# Designing a nanobody against a Bacillaceae thioredoxin family protein

Target, a thioredoxin family protein from Bacillaceae: MDKVYFYTKENCSLCDDAEAFLEMFQQDYEFEIEKRDIYTNDDWLEKYHLLIPVITIKDIELDCEHVDYGTLQRTIEDNLPIRKR

Starting nanobody binder, numbered sequentially along its chain: QVQLQESGGGLVQPGGSLRLSCAASGSISSNVVVGWYRQAPGKQREPVAISGSGGSTFYAEPVKGRFTISRDNAQNKVYLQMNSLKPEDTAVYYCWLFRKGSGEESWGQGTQVTVSS

The two are predicted to dock like this:
């Protein structure tokens, strides 16, 4: 199963919305969400603290300036399999 | 499950305005994405405008600059202000909600918007 990496933190309202969008798309597309709280890993904090929410799909990385419903929809649709019923 | 009821649709001339309202039977203030979809005859239902409770906003390209989504979390209402309406905006407009965590998804019954001379 494909993994989508979601770099996030507590008390981040835009991160909460991004997570909701991922859960919405997970209803129709087959992927696992791996949530990564950047405050639990020094490498993630150093790399991403100014960029969150960050979502990685295959080799595509979307940061806070690019994570929105429309961009997520297109990126997921183009790269992840439709969920079987 | 939250129930959604749209109102405010109707017939309007090109260039006119309409304001759609959606009343929700439950809270929309946290962990909720709400918005508007539309379906024109012979087409698939498509997103129009979406509002996350964390402040995220999305508009489909054809409606950017003309439509504005807003919400009243205290009254559990969602609005779509539609300005500069075009015949291409003719569709049934549906209020929609998704709740993070639970996965709850709800659709309204739809309200017809017709833009014609």
């Amino acid at each position: 199963m494909d993994k989508v990496y979601f770099y996030t933190k507590e008390n981040c309202s835009l991160c909460d919305d991004a997570e909701a969008f991922l859960e919405m798309f997970q209803q129709d597309y087959e992927f696992e969400i791996e949530k990564r709280d950047i405050y639990t890993n020094d490498d993630w904090l150093e790399k991403y603290h100014l960029l969150i929410p960050v979502i990685t799909i295959k080799d595509i990385e979307l940061d806070c300036e690019h994570v929105d419903y429309g961009t997520l929809q297109r990126t997921i649709e183009d790269n992840l399999p439709i969920r079987k019923r | 499950q939250v129930q959604l009821q749209e109102s405010g649709g109707g017939l309007v001339q090109p260039g006119g305005s309409l304001r759609l309202s959606c009343a929700a039977s439950g809270s929309i203030s946290s962990n909720v994405v709400v918005g508007w979809y539309r379906q024109a005859p012979g087409k698939q239902r498509e997103p129009v405008a979406i509002s996350g409770s964390g402040g995220s906003t999305f508009y489909a390209e054809p409606v950017k600059g003309r439509f504005t989504i807003s919400r009243d979390n205290a009254q559990n209402k969602v609005y779509l202000q539609m300005n500069s309406l075009k015949p291409e905006d003719t569709a049934v407009y549906y209020c929609w909600l998704f709740r993070k965590g639970s996965g709850e998804e709800s659709w309204g019954q739809g309200t017809q918007v017709t833009v014609s001379s």

All structures and binding outcomes here are computed predictions rather than measurements.

## Around target Y69 and the acidic helix

Problem: Is the binder swap F58->L likely to harm binding?

Solution: Yes, it is predicted to be very harmful. In CDR2, F58 rests against target Y69 and G70, whereas leucine meets target F21 in a shifted pose. Binder Y37 and K100 lose their bonds to target Y69 and D16, respectively, suggesting that the ring helps position the nanobody.

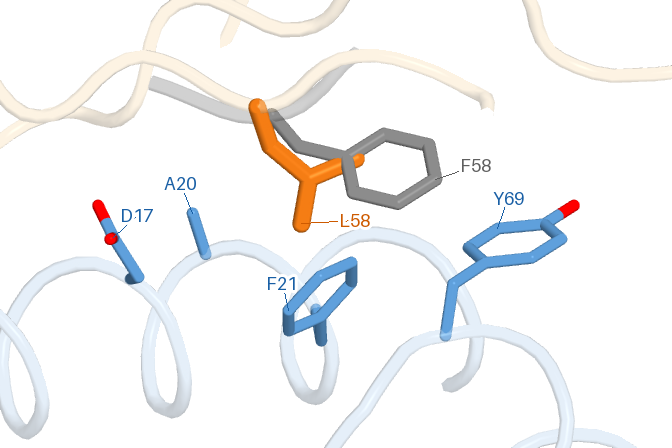
F58->L near target F21 and Y69, with the old binder laid onto the new pose (old side chain gray, new orange, target blue). These views use one predicted model apiece and draw its polar contacts as dashes; some don't hold up in repeat predictions, and the text doesn't count them.

Problem: What is the binding consequence of K100->V?

Solution: Reduced binding is predicted. This CDR3 lysine forms salt bridges with target D16 and E19. Short, uncharged valine keeps only the contact with target A20, and binder Y37 and P47 also let go of target Y69.

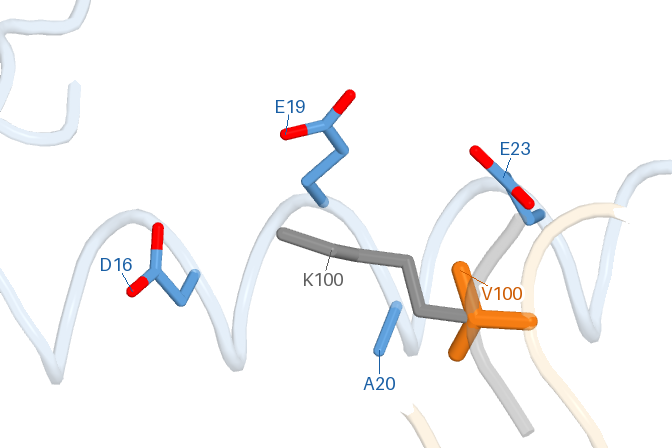
K100->V beside target D16, E19, A20 and E23.

Problem: Does binding get worse or better with G101->H?

Solution: Neither, the prediction suggests. Histidine keeps this CDR3 position's backbone hydrogen bond to target E23 and adds a side-chain bond, without evident benefit. Glycine stays.

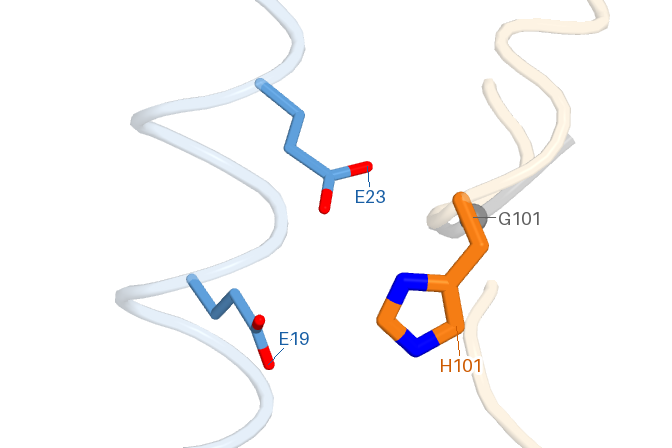
G101->H beside target E19 and E23.

Problem: Is the K100->Y design a better binder than the running best?

Solution: No, it is predicted to be far poorer. Tyrosine lacks the charge that pairs with target D16 and E19, but the complex cannot be modelled reliably, so its contacts are unknown.

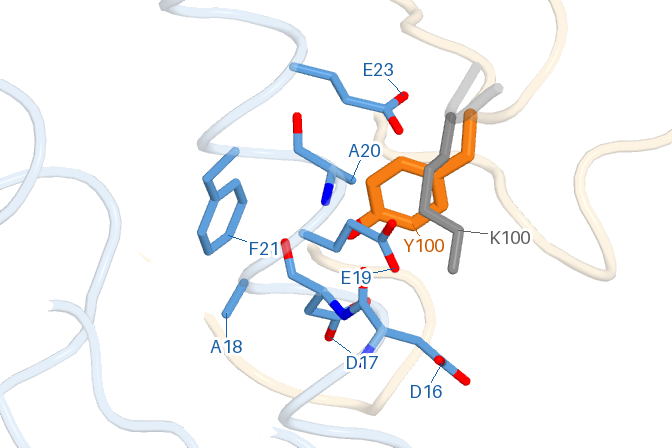
K100->Y laid onto the earlier pose, near target D16, E19 and A20.

Problem: Is F58->W likely to harm binding?

Solution: No, a benefit is predicted, and this becomes the running best. Tryptophan lies against target Y69 and G70 as phenylalanine does, and its broader ring system may cover them more fully.

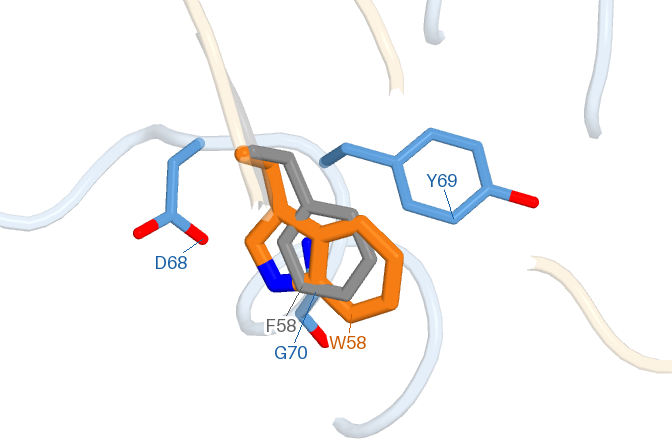
F58->W beside target D68, Y69 and G70.

## The loops along target L14 to M24

Problem: What is the binding consequence of S53->K/G55->R?

Solution: Greatly reduced binding is predicted. In CDR2, K53 keeps its backbone hydrogen bond to target D17, but R55 loses its own and only grazes target L14 and D17. Binder G54 also loses its bond to target S13. The turn may need glycine at 55, though neither swap is tested alone.

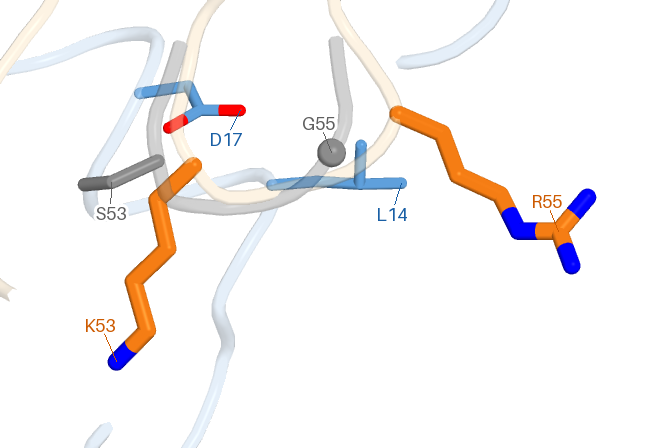
S53->K/G55->R beside target L14 and D17.

Problem: Does binding get worse or better with S56->L/F98->Y?

Solution: Better, by prediction, and both swaps carry forward. In CDR2, leucine gives up serine's side-chain hydrogen bond to target D17, keeps the backbone bond, and reaches target L14 as well as F21. In CDR3, tyrosine trades contact with target Q27 for A20 and hydrogen-bonds to E23. Binder I50 also gains target F21, while backbone bonds to target S13 and Q27 disappear. Either swap, or both, could supply the gain.

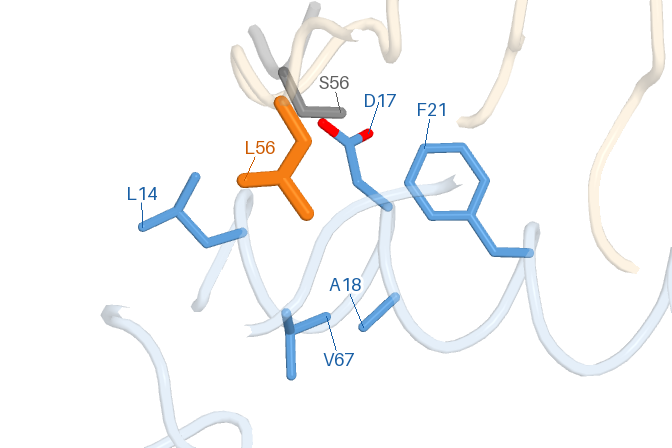
S56->L beside target L14, D17 and F21.

Problem: Is the L56->Y design a better binder than the running best?

Solution: No, its computed binding is far poorer. Tyrosine retains leucine's partners, touches target V67 and hydrogen-bonds to the backbone of target C64 and V67. These contacts do not explain the loss, though the ring may be too bulky.

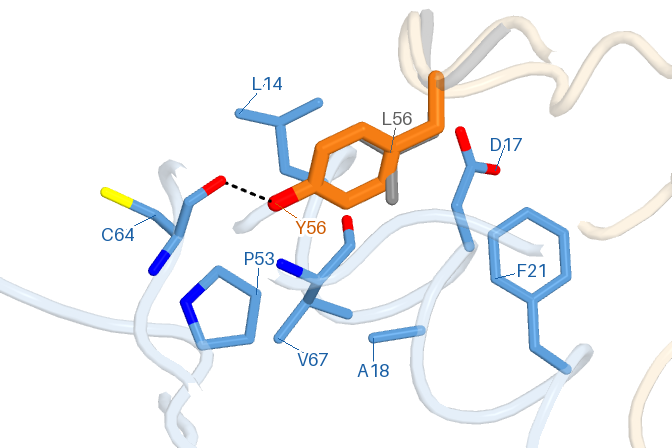
L56->Y among target L14, F21, C64 and V67.

Problem: Is L56->M/K100->S likely to harm binding?

Solution: Yes, harm is predicted. Methionine preserves leucine's contacts, while serine gains a hydrogen bond to target E23 but forfeits the salt bridges to D16 and E19. Lost charge is a plausible cause, as with K100->V, but methionine may contribute.

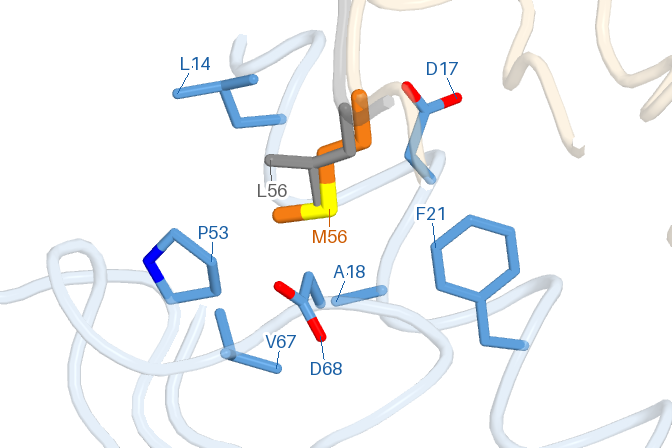
L56->M beside target L14, D17 and F21.

Problem: What is the binding consequence of G52->D?

Solution: Much weaker binding is expected. This CDR2 glycine just brushes target D17, which might crowd or repel an aspartate. The binder adopts a different pose, where D52 sits near another negative charge, target D28.

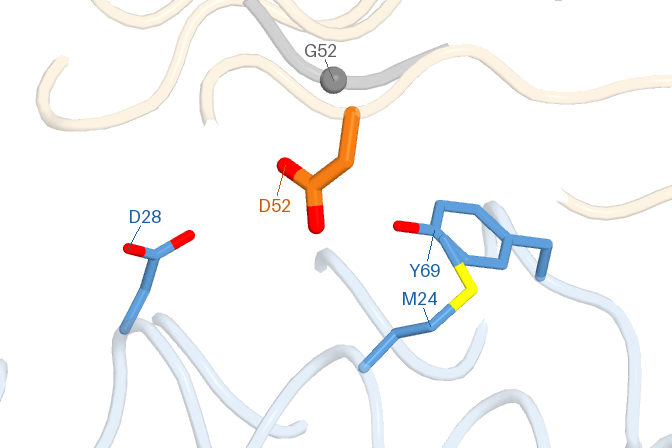
G52->D near target M24, D28 and Y69, with the old binder laid onto the new pose.

Problem: Does binding get worse or better with Y98->M?

Solution: Far worse, as modelled. Methionine still meets target A20 and M24 but loses both the contact and the hydrogen bond with E23. Hydrophobic character alone seems insufficient here.

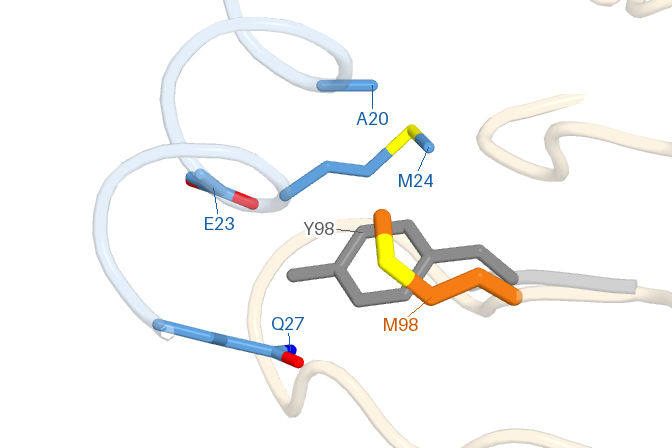
Y98->M beside target A20, E23 and M24.

Problem: Is the W58->Y/Y98->F design a better binder than the running best?

Solution: No, it is predicted to be much poorer. Y58 keeps target Y69 but loses G70. F98, lacking the hydroxyl, loses the hydrogen bond to target E23 and also the contact with A20. Binder I50 and K100 fit less closely against target F21 and D16, respectively. The effects of the two swaps cannot be separated.

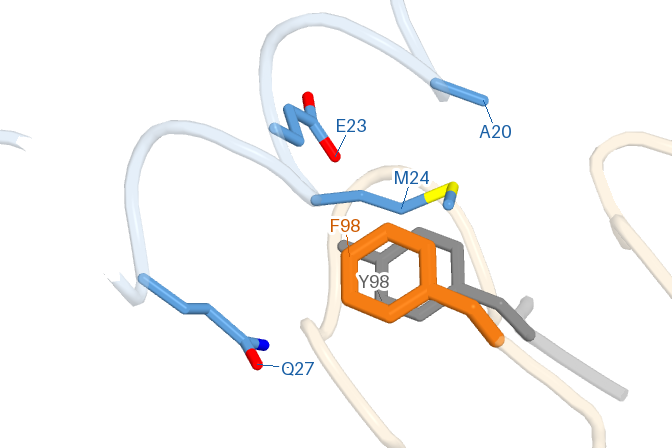
Y98->F beside target A20, E23 and M24.

Problem: Is G54->P/G55->A likely to harm binding?

Solution: Yes, severe harm is predicted. P54 and A55 touch target S13 and L14, respectively, but proline has no backbone NH and loses the hydrogen bond to target D17, which alanine keeps. Binder V33 also parts from target M24. Either swap may restrict the CDR2 turn.

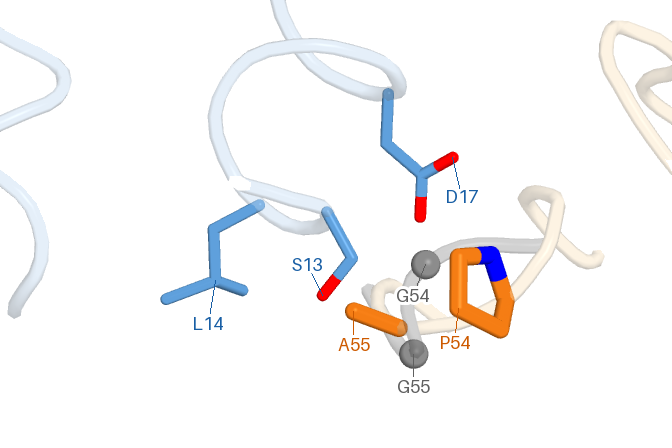
G54->P/G55->A beside target S13, L14 and D17.

## Across target F21, M24, Q27 and Y69

Problem: What is the binding consequence of W96->T?

Solution: Enhanced binding is predicted, making this the running best. The CDR3 tryptophan leans on target M24, whereas threonine makes no consistent contact. Binder Y37 regains its hydrogen bond to target Y69 and binder P47 settles against that ring, although binder K100 nears the like-charged target K35. Removing bulk may let the framework seat better.

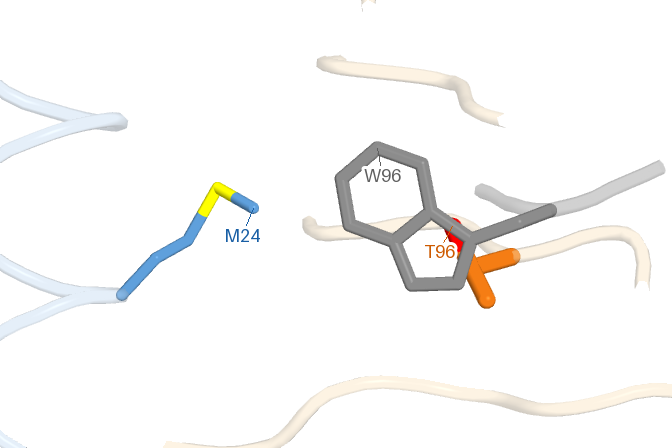
W96->T beside target M24.

Problem: Does binding get worse or better with L56->E/E105->V?

Solution: Worse, by prediction. Glutamate keeps leucine's contacts, and CDR3 position 105 stays peripheral, skimming target M24 and now Q27. Binder K100 is no longer near target K35. Placing an acid against hydrophobic target L14 and F21 and acidic D17 is plausibly costly, though that swap is not isolated.

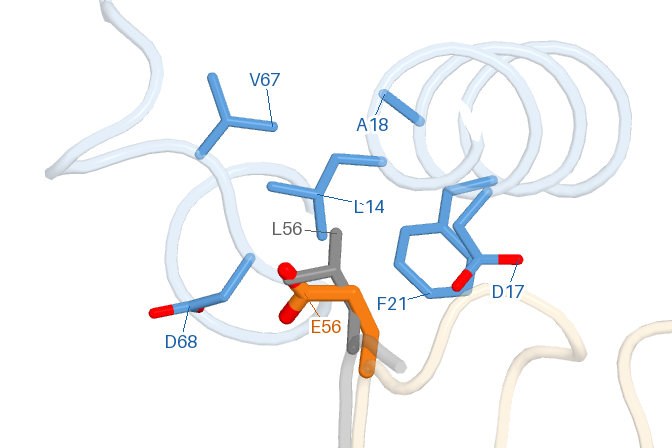
L56->E beside target L14, D17 and F21.

Problem: Is the E104->S design a better binder than the running best?

Solution: No, they are predicted to be on par, and glutamate stays. Either residue at this CDR3 position only brushes target Q27, so probably little is at stake.

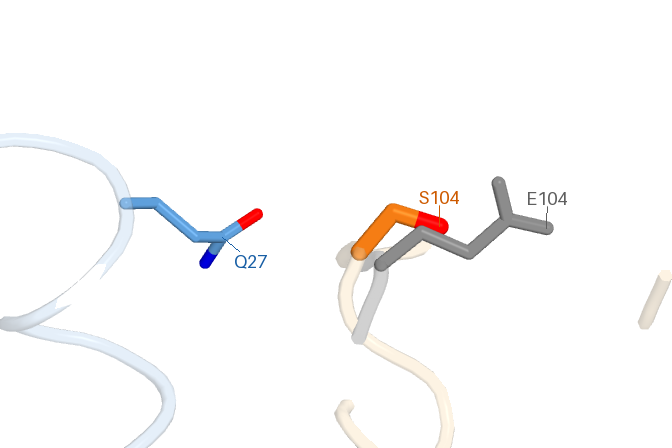
E104->S beside target Q27.

Problem: Is W58->R likely to harm binding?

Solution: Yes, a large loss is predicted. No dependable binding pose emerges, so the new contacts are unknown. Flexible, charged arginine is presumably a poor substitute for a flat ring over target Y69 and G70.

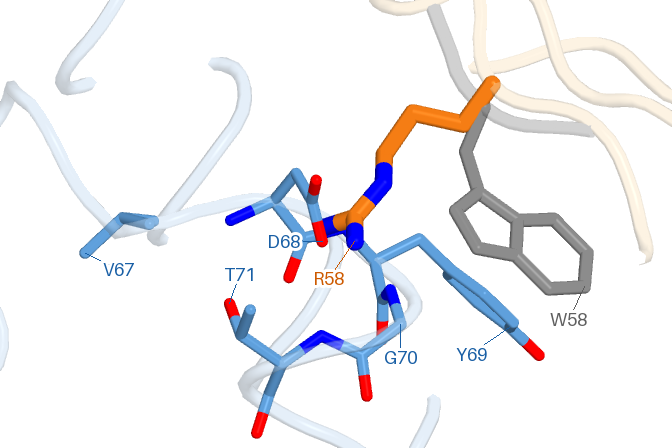
W58->R laid onto the earlier pose, near target D68, Y69 and G70.

## The whole interface

The best design carries S56->L/F58->W/W96->T/F98->Y, has a confidently modelled interface, and is predicted to bind far better than the start.

Its sequence: QVQLQESGGGLVQPGGSLRLSCAASGSISSNVVVGWYRQAPGKQREPVAISGSGGLTWYAEPVKGRFTISRDNAQNKVYLQMNSLKPEDTAVYYCTLYRKGSGEESWGQGTQVTVSS

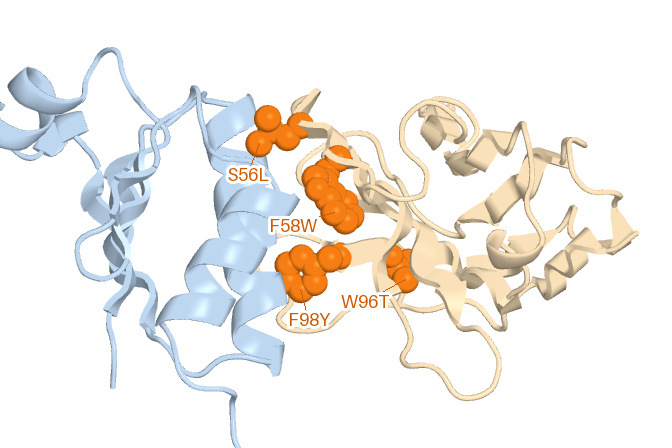
The final complex, with the target pale blue, the binder pale orange and the changed side chains as orange spheres.

Around target Y69, the predictions favor tryptophan at binder position 58, supported by framework Y37 and P47, with small threonine preferred to tryptophan at 96. Along the acidic helix, they favor lysine at 100 for target D16 and E19, and a glycine-rich CDR2 turn whose backbone bonds to target D17. They also favor the pairing of leucine at 56, against target L14 and F21, with tyrosine at 98, which covers target A20 and M24 and bonds to E23.

The predictions argue against removing the binder's charge at 100, losing the ring at 58 or 98, placing an acid at 52 or tyrosine at 56, and enlarging or stiffening the turn at 53 to 55. Extra contacts alone do not ensure stronger predicted binding.